# Fitting a nanobody to a PadR regulator

A tryptophan stands out on one strand of this binding site, with a lysine nearby and a stretch of loop and helix alongside. It belongs to our target, a PadR family transcriptional regulator from Bacillota.

Target sequence: MNSKYERQLKKGVLEILVLKLLDQQTMYGYQIIQTLKDYSNSMFLLKEGTLYPILYRLEDEGCLTSFWNHSDSKDVPKKFYKITEKGKQTLKELIDLWTVFSLEVSKILEDSKDE

Starting nanobody: DVQLVESGGGLVQAGGSLRLSCAASGFAFSLVDMYWGRQAPGKGREWVSGIDPRTLSTAYASSVKGRFTISRDNAKNTLYLQMNNLKPEDTALYYCVKELDIDEDGSDNYDDGFYWGQGTQVTVSS

Co-folded model of the target and the binder:
């Protein structure tokens, strides 16, 4: 698969997927990366150069908050991201939009004109 | 390639000060949290401090809070640790640390999602 086309297709959905993961569980950055890789059978390999701009935009929009986990002095501290109530509402809207969008795209891609 | 190169360690008397530096390359330093960790002789690795790239908010282990100050210069891709009022128990190999990216590198990824640099030795004599 050409990486240019794959990247273009993924661009519109990554924000929705990050929000969805955080709706299921509060996570730190590496955990988000690994969880998305595992859930998608490596279809979505989210690099930090892509992940963190998404997280920061979502935080600036009020969809996420972040905090340091200070639970144990032996482990490296982790900065966790948590979805807000606004984030949950935004996620619902994005899922609804994606559902309609993907259906309409599929209708156009269907080869019904060859009739 | 990710590279984290620490410097500024040395021998210092108790009560003294040192400033550590970490030159970072191979990743988007200004987008990610950065950390200092350490490993005392015969002990496991432990965290020391962390710092956010945007807000510059910080976290410290209780054993160093009030004595150590983490800072960063995003324009120079450099992380710093100012260590004051050093104690013999601060003797350790000090590491610059970052969360792993999903990169395909063959480098060793030892500590549950973190990359630890080369280390710089700090020795505090009584």
């Amino acid at each position: 698969m050409n990486s240019k086309y794959e990247r273009q297709l993924k661009k519109g959905v990554l924000e929705i997927l990050v929000l969805k993961l955080l709706d299921q569980q509060t996570m730190y950055g590496y955990q988000i990366i690994q969880t998305l890789k595992d859930y998608s059978n490596s279809m979505f390999l989210l690099k930090e150069g892509t992940l963190y701009p998404i997280l920061y935009r979502l935080e600036d929009e009020g969809c996420l908050t972040s905090f340091w986990n200070h639970s144990d002095s032996k482990d490296v501290p982790k900065k966790f991201y948590k979805i807000t109530e606004k984030g949950k509402q935004t996620l619902k809207e994005l899922i609804d939009l994606w559902t309609v969008f993907s259906l309409e795209v599929s209708k156009i891609l269907e080869d019904s004109k060859d009739e | 390639d990710v590279q984290l190169v620490e410097s500024g360690g040395g021998l210092v008397q108790a009560g003294g000060s040192l400033r550590l530096s970490c030159a970072a390359s191979g990743f988007a330093f200004s987008l990610v949290d950065m950390y200092w960790g350490r490993q005392a002789p015969g002990k496991g690795r432990e965290w020391v401090s962390g710092i956010d790239p945007r807000t510059l908010s910080t976290a410290y282990a209780s054993s160093v809070k009030g004595r150590f100050t983490i800072s960063r210069d995003n324009a120079k891709n450099t992380l710093y640790l100012q260590m004051n009022n050093l104690k013999p128990e601060d003797t350790a190999l000090y590491y610059c640390v970052k969360e792993l990216d999903i990169d395909e590198d063959g480098s060793d990824n030892y500590d549950d999602g973190f990359y630890w640099g080369q280390g710089t030795q700090v020795t505090v004599s009584s």

Every structure and outcome here comes from prediction, with no binding measured. Each variant is built on the current lead, initially the starting nanobody, and compared with it. Mutations are always in the binder, and numbering runs sequentially along each chain.

## F114W

Q: CDR3's F114 rests against target V76 and K78. Suppose it becomes tryptophan: what happens to binding?

A: It is predicted to weaken. W114 keeps the same partners, while binder D33 gains contact with target K79 and binder I102 loses target L45. The larger ring may shift the fit without reaching anything new.

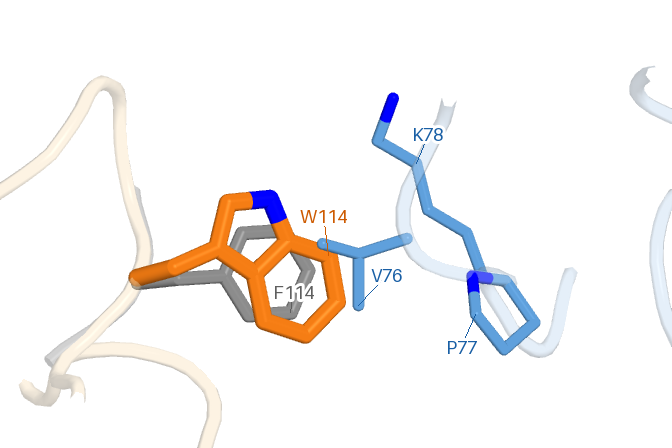
F114W beside target V76, P77 and K78, with the old side chain gray, the new one orange and target residues blue. Only one of the repeated predictions is pictured each time, with dashes for its possible hydrogen bonds; the discussion ignores those that don't recur across predictions.

## G106P

Q: CDR3's G106 makes no lasting target contact. Following G106P, how does the binder compare with the current lead?

A: Predicted binding is worse. Proline makes no lasting contact either, so its rigid backbone may disfavor the shape this loop needs.

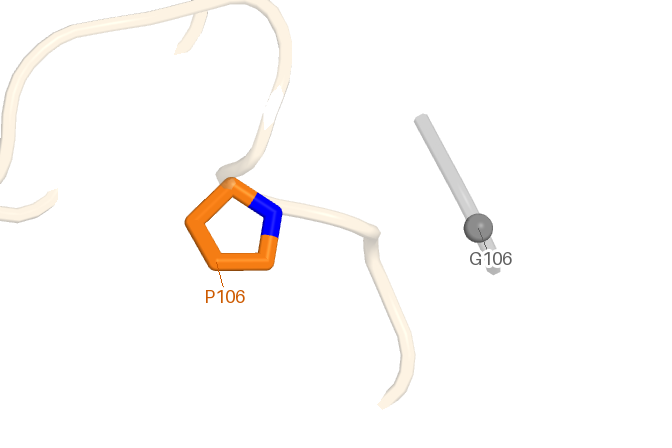
G106P, with the old binder overlaid on the new pose and no target residue near enough to draw.

## L31R + D103L

Q: CDR1's L31 lies against target G49 and P53, its backbone hydrogen-bonding to target Y56. CDR3's D103 grazes target K47. True or false: L31R + D103L costs binding.

A: True, with a large predicted loss and no reliable binding pose. Arginine may suit that nonpolar helix patch poorly, but neither mutation can be blamed separately.

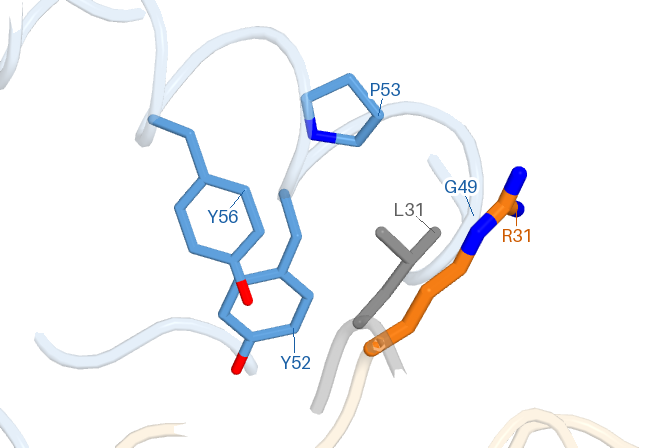
L31R with target G49, Y52, P53 and Y56.

## L100E

Q: CDR3's L100 leans on target Y30. What would glutamate do here?

A: It would probably weaken binding greatly. The model finds no convincing pose, plausibly because a charged carboxylate is a poor substitute for leucine against an aromatic ring.

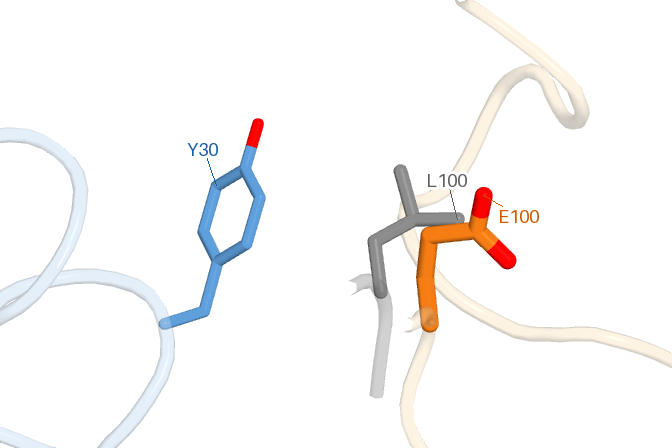
L100E beside target Y30.

## D52Y

Q: CDR2's D52 forms a salt bridge with target K79. How does D52Y compare with the current lead?

A: It is predicted to bind far worse, without a dependable pose. Tyrosine removes the charge and adds bulk, and either could disrupt the pairing with lysine.

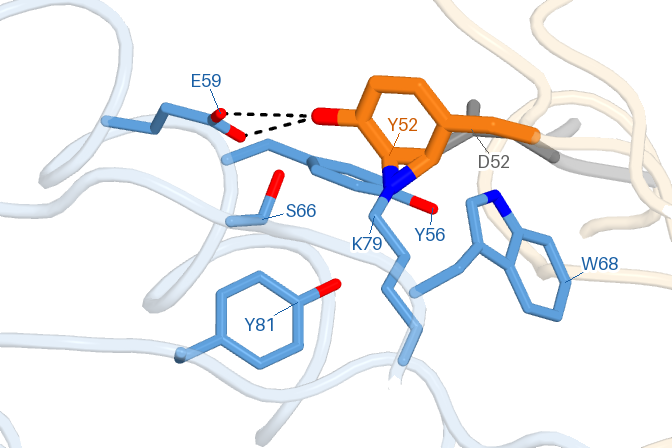
D52Y among target Y56, E59, S66, W68, K79 and Y81.

## I102G

Q: CDR3's I102 nestles among target I33, K37, L45 and K47. True or false: I102G costs binding.

A: False; predicted binding is about the same, and the lead stays. G102 trades those contacts for a backbone hydrogen bond to target Q34. Binder D33 gains contact with target K79, while binder D101 loses its contact with target K47 and its hydrogen bond to target E48's backbone. A flexible loop may compensate by resettling.

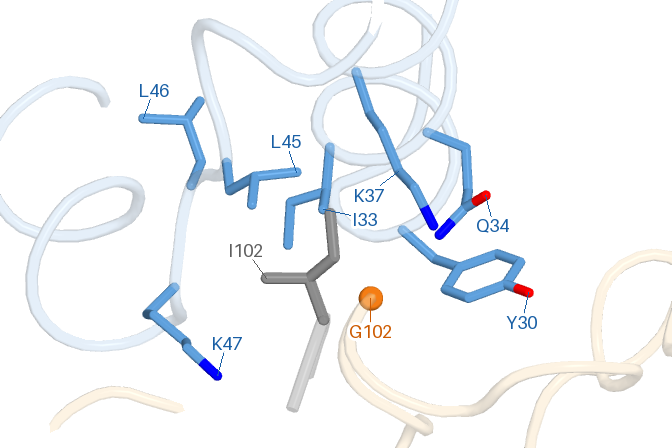
I102G with target Y30, I33, Q34, K37, L45, L46 and K47.

## I102M

Q: Suppose that same I102, tucked against target I33, K37, L45 and K47, becomes methionine. What then?

A: Binding would likely fall sharply, and no reliable pose emerges. Since glycine is tolerated, lost isoleucine contacts are an unlikely full explanation. The longer methionine may simply not fit.

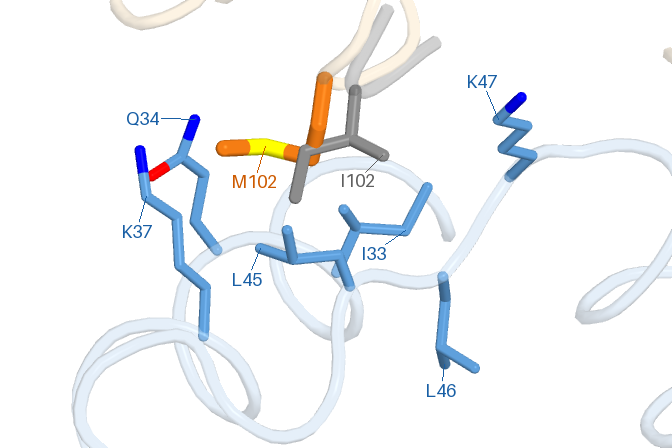
I102M with target I33, Q34, K37, L45, L46 and K47.

## L31I + E99R

Q: Binder L31 touches target G49, P53 and Y56, and CDR3's E99 hydrogen-bonds to target Y52. Following L31I + E99R, how does binding compare?

A: It is modelled as worse. I31 keeps the backbone bond to target Y56 but loses G49 and P53. R99 still hydrogen-bonds to target Y52 and now lies against it, while binder I102 loses target L45. Poorer packing may matter, though the charge reversal could too.

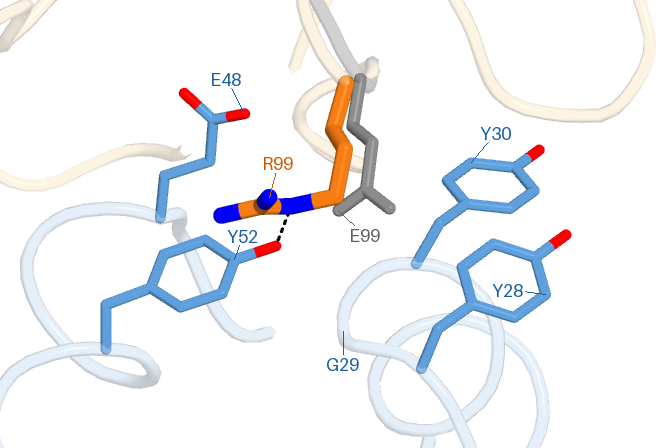
E99R with target Y28, G29, Y30, E48 and Y52.

## Y35D

Q: CDR1's Y35 sits against target W68, V76 and P77. True or false: Y35D costs binding.

A: False; predicted binding improves, and this variant becomes the current lead. Of those partners, D35 keeps only V76. Binder W47 loses contact with target D75, and binder D112 comes close to that like-charged residue. These contacts do not explain the gain, though a smaller side chain might ease crowding.

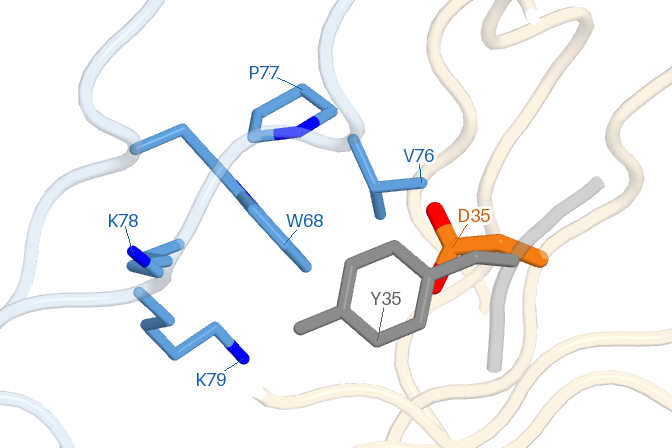
Y35D with target W68, V76, P77, K78 and K79.

## D52E + F114L

Q: Binder D52 pairs with target K79, and binder F114 contacts target V76 and K78. What would D52E + F114L do?

A: Binding would probably drop steeply, with no convincing pose. Glutamate keeps the charge but lengthens its reach, and leucine gives up a flat ring. Either could spoil the fit.

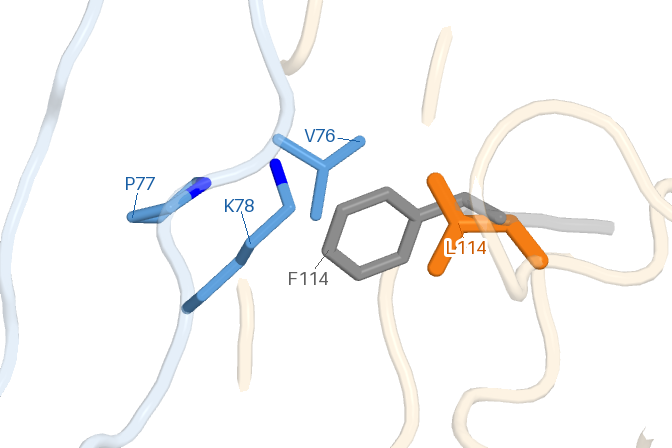
F114L beside target V76, P77 and K78.

## A28P + L56F

Q: CDR1's A28 just brushes target E48, and CDR2's L56 has no lasting target contact. After A28P + L56F, how does the binder compare?

A: It is predicted to bind better, so both mutations join Y35D in the current lead. P28 settles against target E48, F56 still has no lasting contact, and binder D103 gains a salt bridge with target K47. Proline may steady CDR1, but the credit cannot be divided.

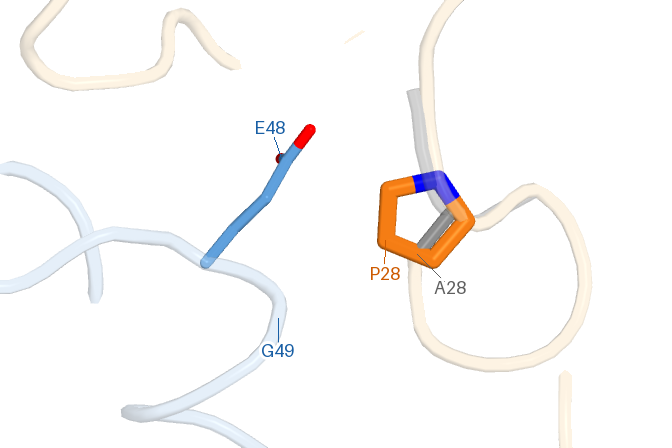
A28P beside target E48 and G49.

## D52N + D112E

Q: Binder D52 bridges to target K79, while CDR3's D112 bridges to target K78 and sits near target D75. True or false: D52N + D112E costs binding.

A: True; the computed loss is large, leaving no dependable pose. Asparagine cannot form a salt bridge, and glutamate may misplace its charge. Every replacement tried for D52 fares badly, suggesting that both size and charge matter, though only D52Y isolates the position.

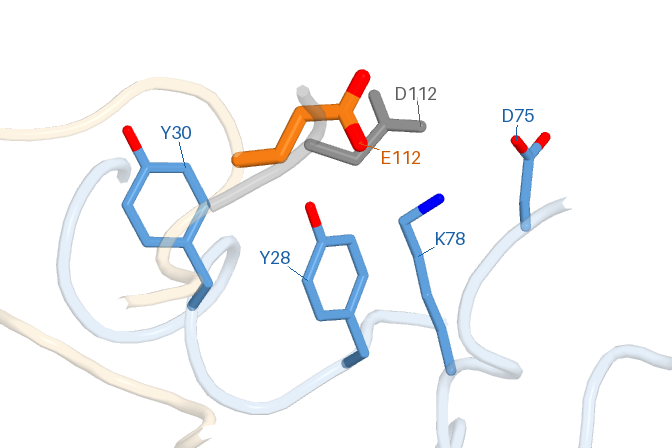
D112E with target Y28, Y30, D75 and K78.

## R54K

Q: CDR2's R54 lies along target Y56 and forms salt bridges with target E59 and D60. Suppose it becomes lysine: what happens?

A: Binding is expected to weaken greatly, and no reliable pose is found. Charge alone seems insufficient. Arginine's broad, flat tip can span neighboring acids and lie against a ring in ways lysine cannot.

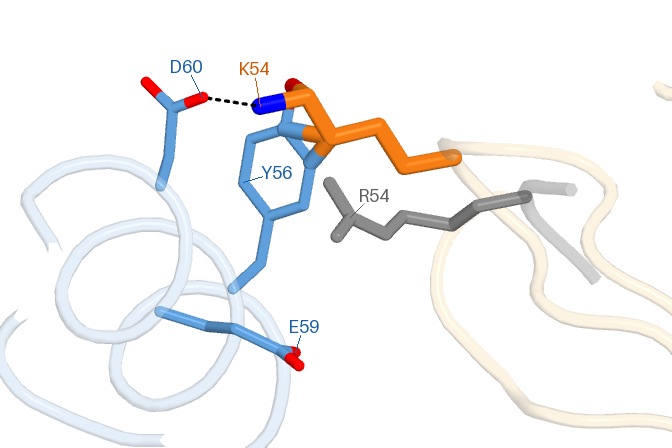
R54K with target Y56, E59 and D60.

## R54M + A59Y

Q: Binder R54 engages target Y56, E59 and D60, while CDR2's A59 grazes target H70. How does R54M + A59Y compare with the current lead?

A: Predicted binding is far worse, with no convincing pose. Methionine cannot make the salt bridges, consistent with a need for arginine, although the bulky tyrosine may contribute.

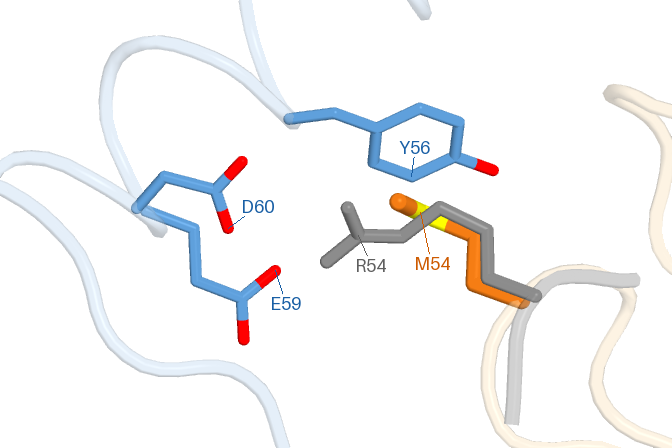
R54M with target Y56, E59 and D60, the variant overlaid on the earlier design's pose.

## G113R

Q: CDR3's G113 has no lasting target contact. True or false: G113R costs binding.

A: True; the predicted loss is large, and the model settles on no reliable pose. Arginine may crowd the loop or be repelled by nearby target K78 and K79.

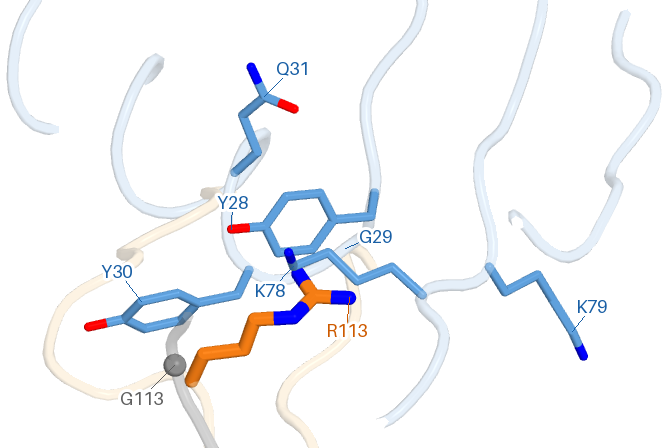
G113R near target Y28, Y30, K78 and K79, the variant overlaid on the earlier design's pose.

## What this target wants

The best design carries A28P + Y35D + L56F. Its predicted binding is far better than the starting nanobody's, and its modelled interface is confident.

Final sequence: DVQLVESGGGLVQAGGSLRLSCAASGFPFSLVDMDWGRQAPGKGREWVSGIDPRTFSTAYASSVKGRFTISRDNAKNTLYLQMNNLKPEDTALYYCVKELDIDEDGSDNYDDGFYWGQGTQVTVSS

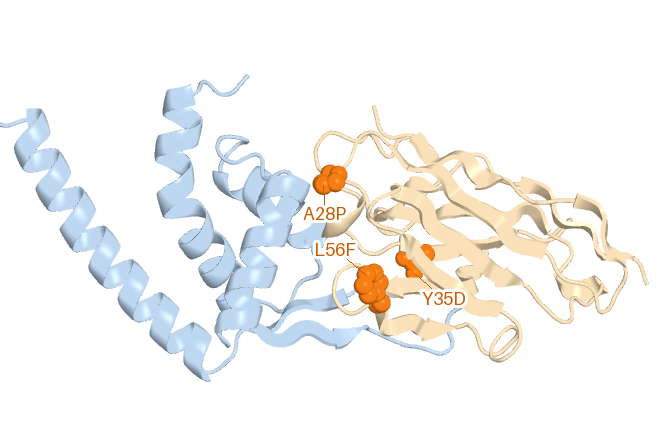
The final complex, with the target pale blue, the binder pale orange and side chains changed from the start as orange spheres.

The predictions favor precisely placed charges: binder R54 against target E59 and D60, and binder D52 against target K79. Binder D33, K98, D103 and D112 add modelled salt bridges to target K79, E48, K47 and K78, respectively.

They also favor well-fitted nonpolar side chains: binder L100 on target Y30, F114 on target V76 and K78 and, less certainly, L31 on target G49 and P53. Near target W68, binder position 35 does better with aspartate than tyrosine. Binder P28 and F56 are supported only as a pair, and position 102 accepts isoleucine or glycine.

In the binder, the predictions argue against lysine at 54, tyrosine at 52, glutamate at 100, methionine at 102 and tryptophan at 114. They also favor keeping CDR3's G106 and G113, which seem to matter even without lasting contact with the target.